# Side-chain chemistry of an antibody Fv against the ribonuclease P protein

The site considered here, on the ribonuclease P protein component from Planctomycetota, poses a problem of mixed charge. A helix rich in arginine and lysine lies near acidic side chains, histidines and exposed backbone. A binder must compensate these polar groups for the water it displaces, without bringing like charges together. All structures and binding outcomes here are computational predictions, not experimental measurements.

Target sequence: MTQFLFPKFRHLRKAGEFQHVYGLRQRAGDSHLLIFAAANSHPYTRIGLSVSKKHGNAVTRQRIKRLMREAFRLSQHEIPGGLDLILIPRQDSGAGLEDYQTSLLRLSRKLARRLLPEIRDEDGRPAAQGNSREGG

Starting antibody Fv: VH: QVQLVQSGAEVKKPGASVKVSCKASGYTFTDADIHWVRQAPGQGLEWMGYIDPKEDFTKYNEKFKGKATMTSDTSASTAYMELSSLRSDDTAVYYCARIYRRGKPVLDYWGQGTTVTVSS VL: DIVMTQSPSTLSASVGDRVTITCKASQSVDDFVAWYQQKPGKAPKLLISDASRLRSGVPSRFSGSGSGTEFTLTISSLQPDDFATYFCQQLLIGPYTFGQGTKLEIK

In silico complex, binder last:
């Protein structure tokens, strides 16, 4: 039976990884989340969380982190692969688990449309520009 | 070119099981999820669930939990759906279709469908 | 579950007519809606993704619009090949439900 796992290789951990994502300035947001993104070279998506003291006291921040991690864990097989995401909760949004889940799916798919190629060859890689007609 | 080819029509008696296959070609099998969709005679389309062959992960529409079992064989680039304890109202066409995980969450390629008929 | 409600269930029209099929979601699905065409005895065929993006190879007389809870598929000048059943589907949150279908018939 397959489980909902959140292995370490799906985490952004290093400051350089966060700075790379932020530096690209590719973001999307809604009433619950703001997400910064970068394309990566993996078949899977990684996340980092950015929850600071402006989001609340230690108990509140821990609850928010837990909810965002759980939202990713439960949705990871439906989130587009190939992204590095930084999740930033909106202040005082009142978001619960389902809200973060819906926002994560919505925003990650919008960011994937923007950052990942739509045209690909037969092995799923982006095709060369200027798709040639097959000679008939 | 992407293609999903399903196994042939099946006629079964109530209480039997059936296993439908869906062989993929033209893309890297583990880069997409395989979804299963049911269409009863004269009816609309009903989403049943999917398998992620890379992670060997399945998600079912709750209506079909215990009825359908979705598996895959990555070495054969083939997805399977088994229906157990067949009843007459399981008579339908069963489609496989894929969602490629880079970008658009749409069923962009479909198998030709497998008719399963359950009758005495 | 998100319910997708299509209207009308059956639509009679003549070649050359402009037709519109609507789909309403029970809650917001943003623009994560696809439209499919199905002819008798055949698998569904993707026409439109992301509510409005026409798939390569689909005739330009097909168009889609909408965001949130209301979506439309429009055929600007109906051709004989367009008589079929059309389905919408939401693809935001599983289960990925379909509308009940709209059968487009020759008047």
């Amino acid at each position: 039976m397959t489980q909902f796992l959140f292995p370490k290789f799906r985490h952004l951990r290093k400051a350089g990884e966060f700075q790379h994502v932020y530096g690209l300035r590719q973001r999307a947001g809604d009433s619950h989340l703001l997400i910064f993104a970068a394309a990566n070279s993996h078949p899977y998506t990684r996340i980092g969380l950015s929850v600071s003291k402006k989001h609340g006291n230690a108990v509140t921040r821990q609850r928010i982190k837990r909810l965002m991690r759980e939202a990713f864990r439960l949705s990871q097989h439906e989130i587009p692969g190939g992204l590095d995401l930084i999740l930033i909760p909106r202040q005082d949004s009142g978001a619960g688990l389902e809200d973060y889940q819906t926002s994560l799916l919505r925003l990650s798919r919008k960011l994937a449309r923007r950052l990942l190629p739509e045209i690909r060859d037969e092995d799923g890689r982006p095709a060369a520009q200027g798709n040639s007609r097959e000679g008939g | 070119q992407v293609q999903l080819v399903q196994s042939g029509a099946e006629v079964k008696k109530p209480g039997a099981s059936v296993k439908v296959s869906c062989k993929a070609s033209g893309y890297t099998f583990t880069d997409a999820d395989i979804h299963w969709v049911r269409q009863a005679p004269g009816q609309g389309l009903e989403w049943m669930g999917y398998i992620d062959p890379k992670e060997d992960f399945t998600k079912y529409n709750e209506k079909f939990k215990g009825k359908a079992t979705m598996t895959s064989d990555t070495s054969a680039s083939t997805a399977y759906m088994e229906l157990s304890s067949l009843r007459s109202d399981d008579t339908a066409v069963y489609y496989c279709a894929r969602i490629y995980r880079r970008g658009k969450p749409v069923l962009d390629y479909w198998g030709q469908g497998t008719t399963v008929t359950v009758s005495s | 579950d998100i319910v997708m409600t299509q209207s009308p269930s059956t639509l009679s029209a003549s070649v050359g007519d402009r037709v519109t099929i609507t789909c309403k979601a029970s809650q917001s699905v943003d623009d994560f809606v696809a439209w499919y065409q199905q002819k008798p005895g055949k698998a569904p065929k993707l026409l439109i993704s992301d509510a409005s993006r026409l798939r390569s190879g689909v005739p330009s007389r097909f168009s889609g619009s909408g965001s949130g809870t209301e979506f439309t598929l429009t055929i600007s000048s109906l051709q004989p090949d367009d008589f079929a059943t059309y389905f919408c589907q939401q693809l935001l949150i599983g289960p990925y439900t379909f509308g009940q279908g709209t059968k487009l018939e020759i008047k």

Residues are numbered sequentially along each chain, not by an antibody scheme. Each mutant is built from and compared with the current lead, initially the starting Fv.

## Heavy-chain R101E

Heavy-chain R101, whose backbone hydrogen-bonds to that of target G81, becomes glutamate. The calculation strongly disfavors the edit and yields no reliable pose. A backbone bond needs no particular side chain, so that contact does not explain the result, though the charge reversal may.

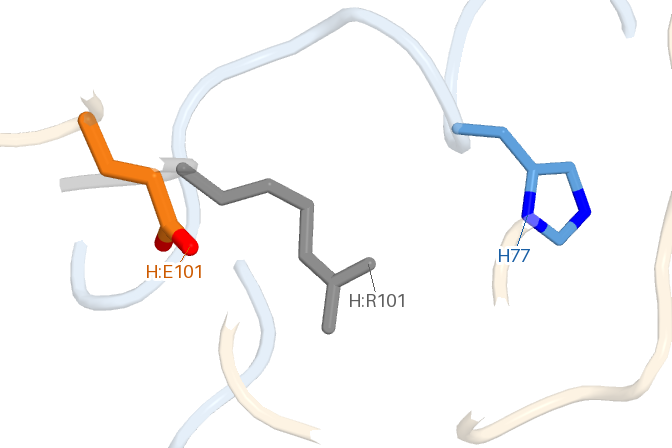
Heavy-chain R101E is overlaid on the lead's pose near target H77, with the old side chain gray, the new one orange and target residues blue. Here and below, any dashes link polar atoms that lie close in one sampled model; the discussion ignores those that don't recur across predictions.

## Heavy-chain D33Q/F57V and light-chain F32Q

Before these edits, heavy-chain D33 grazes target H77, heavy-chain F57 rests against target F4 and H77, and light-chain F32 covers target R106, R109 and R113. Predicted binding is improved, and this mutant becomes the current lead.

In a shifted pose, heavy-chain Q33 hydrogen-bonds to the backbone of target H77, heavy-chain V57 still touches that histidine, and light-chain Q32 hydrogen-bonds to target R109. Replacing an acid with a neutral donor near target E78 plausibly helps, although no edit is isolated here.

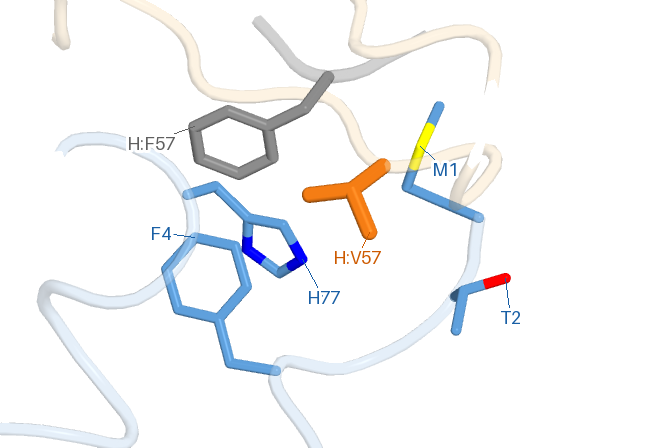
Heavy-chain F57V is shown with target F4 and H77.

## Heavy-chain D56N/V57S/K104E

These edits replace heavy-chain D56, which has no lasting contact, V57, which touches target H77, and K104, which lies against target I119 and pairs with target D123. Predicted binding is greatly reduced, and the complex cannot be modelled with confidence. One likely cost is that heavy-chain E104 would face an acid where lysine made a salt bridge.

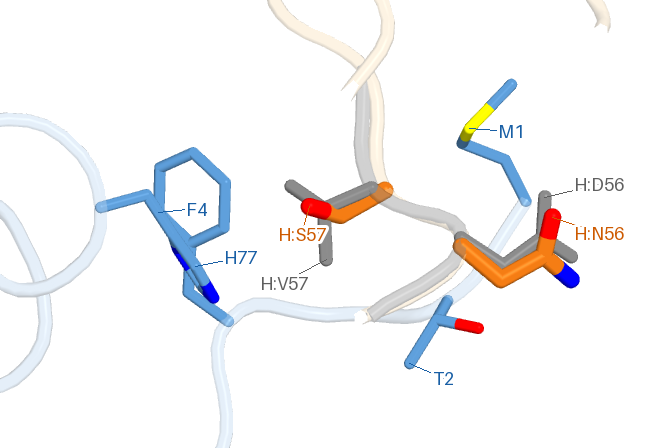
Heavy-chain D56N/V57S is overlaid on the lead's pose near target F4 and H77.

## Heavy-chain Y50F/V57I and light-chain D30K

In the current lead, heavy-chain Y50 contacts and hydrogen-bonds to target E78, heavy-chain V57 meets target H77, and light-chain D30 leans on target R106. The three edits together are heavily disfavored by the calculation. No dependable pose emerges, but removing the tyrosine hydroxyl and placing lysine beside the basic helix could both contribute.

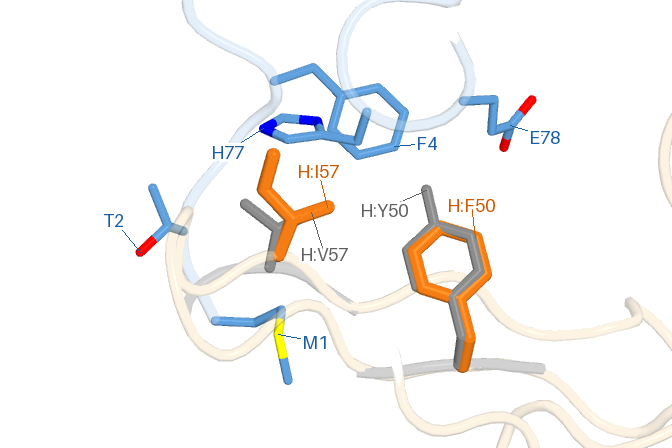
Heavy-chain Y50F/V57I is overlaid on the lead's pose near target H77 and E78.

## Heavy-chain Y50K/T58F/P105Q

Here heavy-chain Y50, the partner of target E78, changes along with T58, which lacks a stable contact, and P105, which abuts target R109. The calculation disfavors this mutant.

As the pose shifts, heavy-chain K50 hydrogen-bonds to the backbone of target H77, heavy-chain F58 reaches target M1 and Q3, and heavy-chain Q105 stays against target R109. The new contacts apparently fail to repay the loss of tyrosine's hold on target E78.

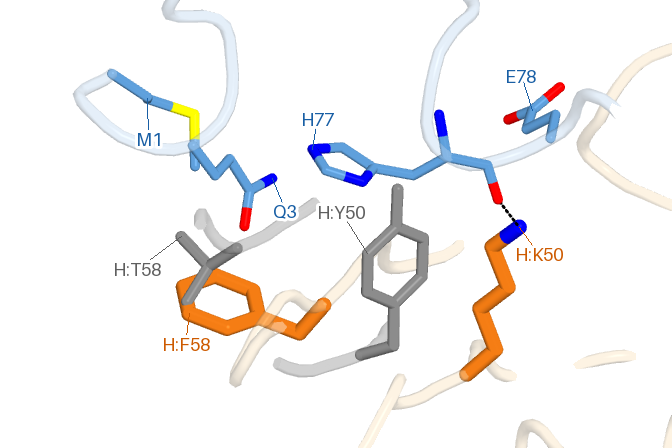
Heavy-chain Y50K/T58F is shown with target M1, Q3, H77 and E78.

## Light-chain R53F

Phenylalanine replaces light-chain R53, which forms a salt bridge with target D123. The edit is favored by the calculation and is carried forward. The pose adjusts, with the ring resting against target D123. Losing a salt bridge does not itself explain a gain, but removing a positive charge near target R113 may relieve repulsion.

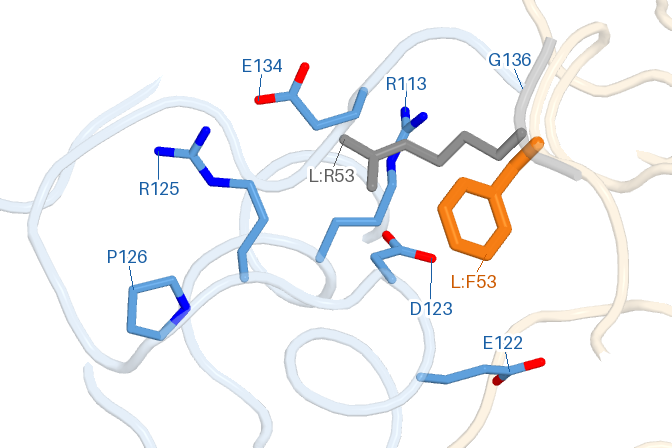
Light-chain R53F is shown with target R113, E122, D123 and R125.

## Heavy-chain D52Q and light-chain Q32W/L92W

Heavy-chain D52 only brushes target H77. Light-chain Q32 and the backbone of light-chain L92 hydrogen-bond to target R109, and the leucine also touches target T102 and R106. With all three replaced, predicted binding falls sharply.

Heavy-chain Q52 meets target H77, light-chain W32 lies on target R109, and light-chain W92 covers target L105 and R106. Both hydrogen bonds to target R109 disappear, and heavy-chain R102 loses contacts with target H42 and E118. The bulky indoles may force the accompanying shift in pose.

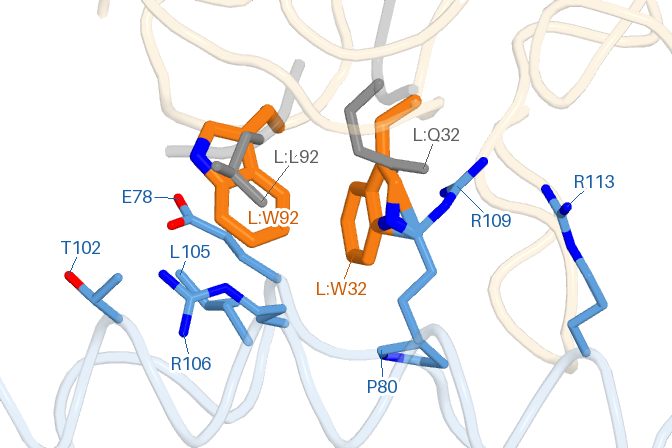
Light-chain Q32W/L92W is shown with target L105, R106, R109 and R113.

## Light-chain D50Q

This edit neutralizes light-chain D50, a salt-bridge partner of target R113. The result is a large reduction in predicted binding. Glutamine still hydrogen-bonds to the arginine, but the pose moves and heavy-chain K104 loses its bridge to target D123. The position therefore appears to need a negative charge, beyond simple polarity.

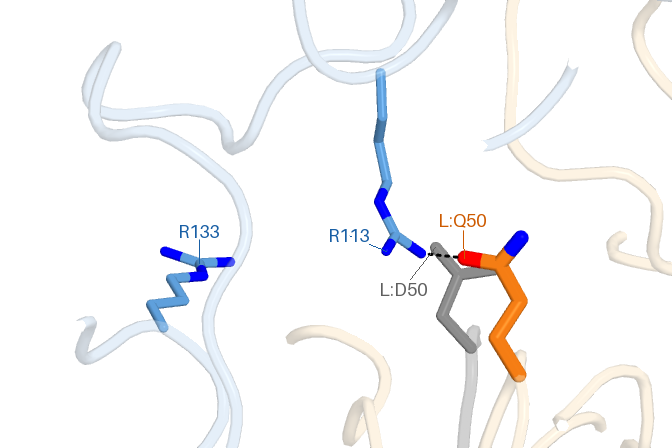
Light-chain D50Q is shown with target R113 and R133.

## Heavy-chain K104R and light-chain D30W/I93Y

The outgoing heavy-chain K104 engages target I119 and D123, while light-chain D30 and I93 touch target R106 and L105, respectively. Predicted binding is reduced.

The Fv adopts a different pose, with light-chain W30 against target R66, L67 and E70, and light-chain Y93 hydrogen-bonded to target E70. Heavy-chain R104 finds no steady partner. The larger aromatics may fit the earlier arrangement poorly.

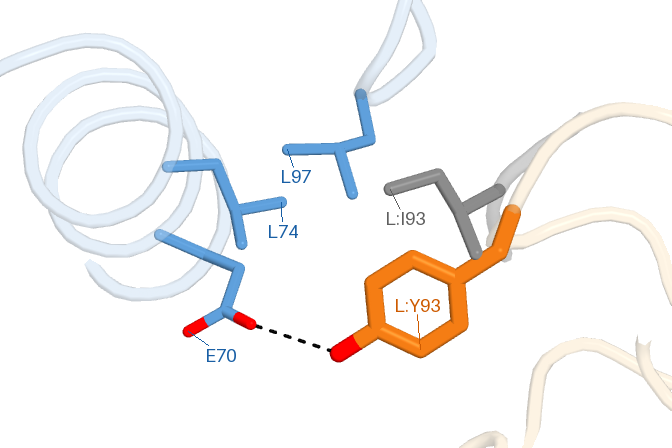
Light-chain I93Y is shown with target E70, L74 and L97, with the lead overlaid on the new pose.

## Light-chain Q32F

Light-chain Q32, hydrogen-bonded to target R109, reverts to phenylalanine. Predicted binding is essentially unchanged, so the current lead keeps glutamine. The ring spans target R106, R109 and R113, and light-chain D30 regains a salt bridge to target K110, while heavy-chain Y100 and R101 slip from target E118 and P43. These gains and losses seem to cancel.

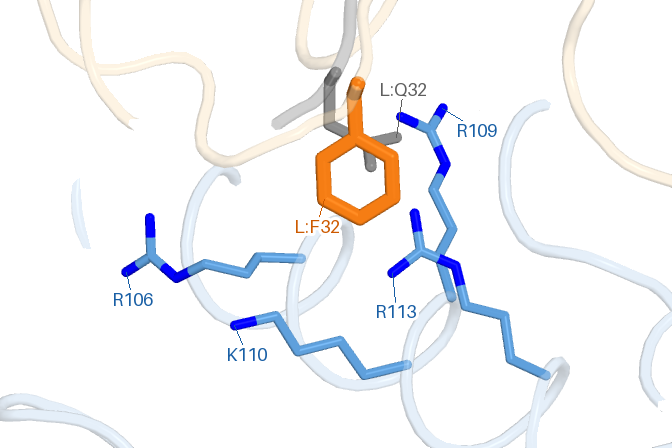
Light-chain Q32F is shown with target R106, R109, K110 and R113.

## Heavy-chain Y50F

This mutant removes only the hydroxyl of heavy-chain Y50, which hydrogen-bonds to target E78. It is strongly disfavored by the calculation. The ring still touches the glutamate, but the bond is gone, the pose shifts, and light-chain Y96 no longer rests against the same residue. The hydroxyl probably satisfies a carboxylate that the ring partly shields from water.

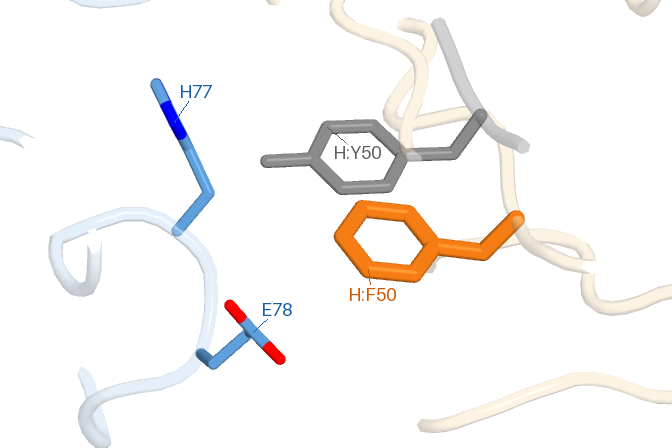
Heavy-chain Y50F is shown with target H77 and E78.

## Heavy-chain V57T and light-chain Q32E/R55K

Beforehand, heavy-chain V57 contacts target H77, light-chain Q32 hydrogen-bonds to target R109, and light-chain R55 pairs with target E122. Predicted binding drops steeply, and no trustworthy pose is found. The contacts offer no clear explanation, since glutamate beside arginine would seem complementary.

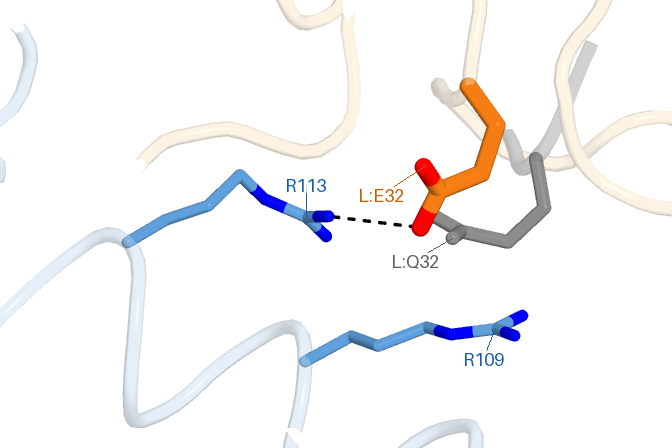
Light-chain Q32E is shown with target R109 and R113.

## Light-chain D31E/Q32F/G94P

These edits replace light-chain D31, which pairs with target R113, Q32, which hydrogen-bonds to target R109, and G94, which has no persistent contact. The calculation favors the combination, making it the current lead.

Light-chain E31 bridges both target K110 and R113, light-chain F32 lies over target R106 and R109, and light-chain P94 meets target E78. Light-chain D30 and D50 gain salt bridges to target K110 and R109, respectively. Because Q32F alone makes little difference, the benefit probably involves glutamate's longer reach, proline's rigidity, or their interplay with the ring.

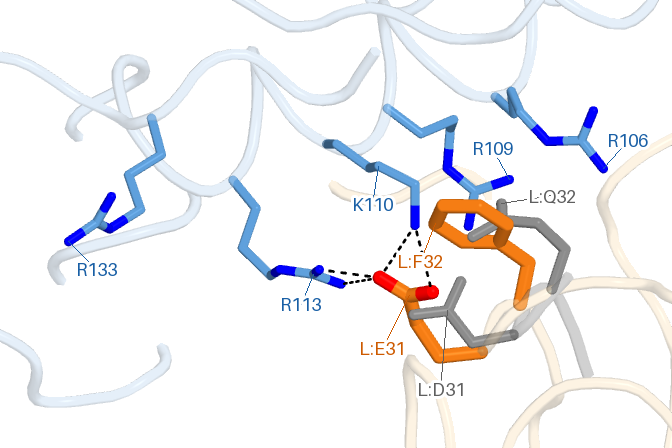
Light-chain D31E/Q32F is shown with target R106, R109, K110 and R113.

## Heavy-chain G103M

Methionine replaces heavy-chain G103, which scarcely reaches target I119. The calculation shows no clear preference, and the edit is not retained. Methionine nestles among target P80, A112, R113 and L116, but heavy-chain R101 and R102 lose their bonds to the backbone of target G81 and N40. New packing seems to be bought at the cost of existing loop contacts.

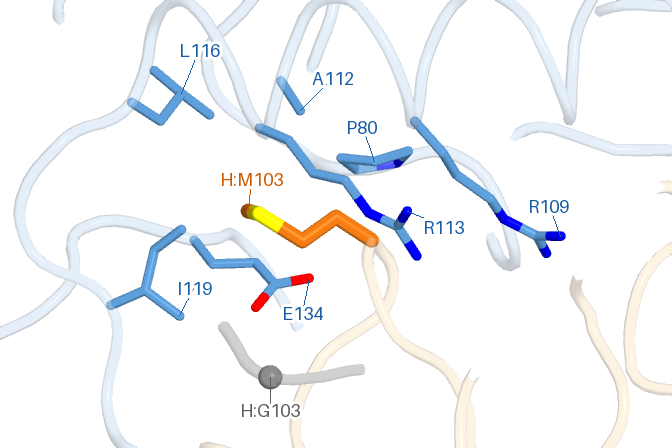
Heavy-chain G103M is shown with target P80, A112, R113 and L116, with the lead overlaid on the new pose.

## Heavy-chain R102L and light-chain F32Y/L91F

Heavy-chain R102 hydrogen-bonds to the backbone of target N40 and H42 and pairs with target E118. Light-chain F32 covers target R106 and R109, and the backbone of light-chain L91 bonds to the latter. Editing all three greatly reduces predicted binding.

Heavy-chain L102 merely touches target G81. Light-chain Y32 adds a bond to the backbone of target R106 and light-chain F91 keeps its backbone bond, but light-chain D50 loses its bridge to target R109. Loss of the heavy-chain arginine's polar network is a plausible cause, though it is not tested alone.

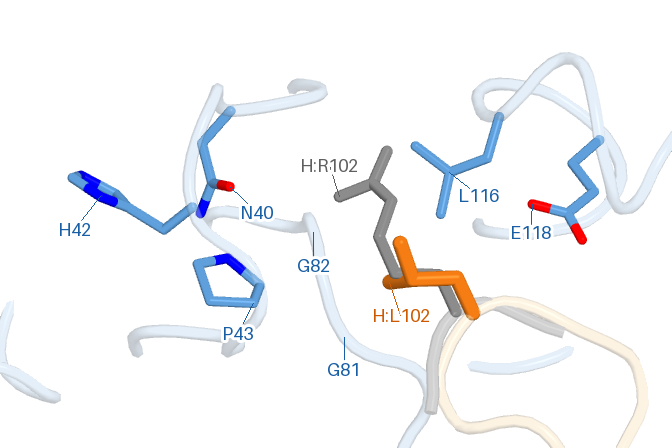
Heavy-chain R102L is shown with target N40, H42, G81 and E118.

## Heavy-chain D33Q/F57V and light-chain D31E/R53F/G94P

The best design overall carries these edits, and its predicted binding is greatly improved over the starting Fv, with a confidently modelled interface.

Its sequence is: VH: QVQLVQSGAEVKKPGASVKVSCKASGYTFTDAQIHWVRQAPGQGLEWMGYIDPKEDVTKYNEKFKGKATMTSDTSASTAYMELSSLRSDDTAVYYCARIYRRGKPVLDYWGQGTTVTVSS VL: DIVMTQSPSTLSASVGDRVTITCKASQSVDEFVAWYQQKPGKAPKLLISDASFLRSGVPSRFSGSGSGTEFTLTISSLQPDDFATYFCQQLLIPPYTFGQGTKLEIK

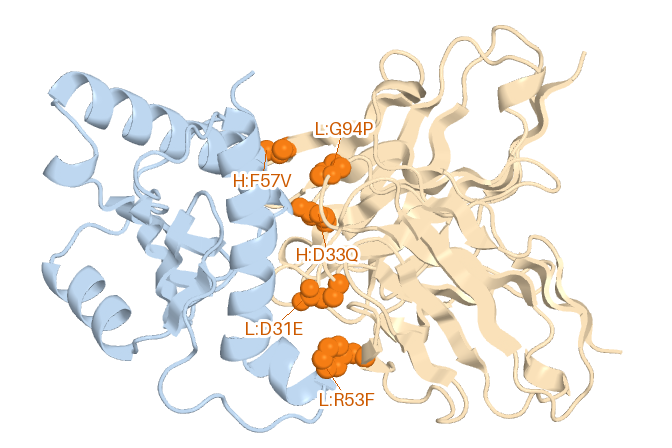
The final complex shows the target in pale blue and the binder in pale orange, with side chains that differ from the start as orange spheres.

The predictions favor acids at light-chain 30, 31 and 50, facing the basic helix that bears target R106, R109, K110 and R113. The evidence is clearest for light-chain D50. Nearby, light-chain 53 does better with phenylalanine than arginine, and light-chain 32 accepts phenylalanine or glutamine.

Around target H77 and E78, the calculation prefers heavy-chain Y50 with its hydroxyl intact. Heavy-chain Q33 and V57 and light-chain P94 also fit there, although each is favored only in combination. The preferred heavy-chain CDR3 is basic, with R101 and R102 holding target loop backbone and R102 and K104 pairing with target E118 and D123.

The predictions argue against neutralizing or reversing these charges and against crowding the basic helix with tryptophans. Extra packing brings no computed gain in the mutants where it displaces established polar contacts in the heavy-chain CDR3 loop.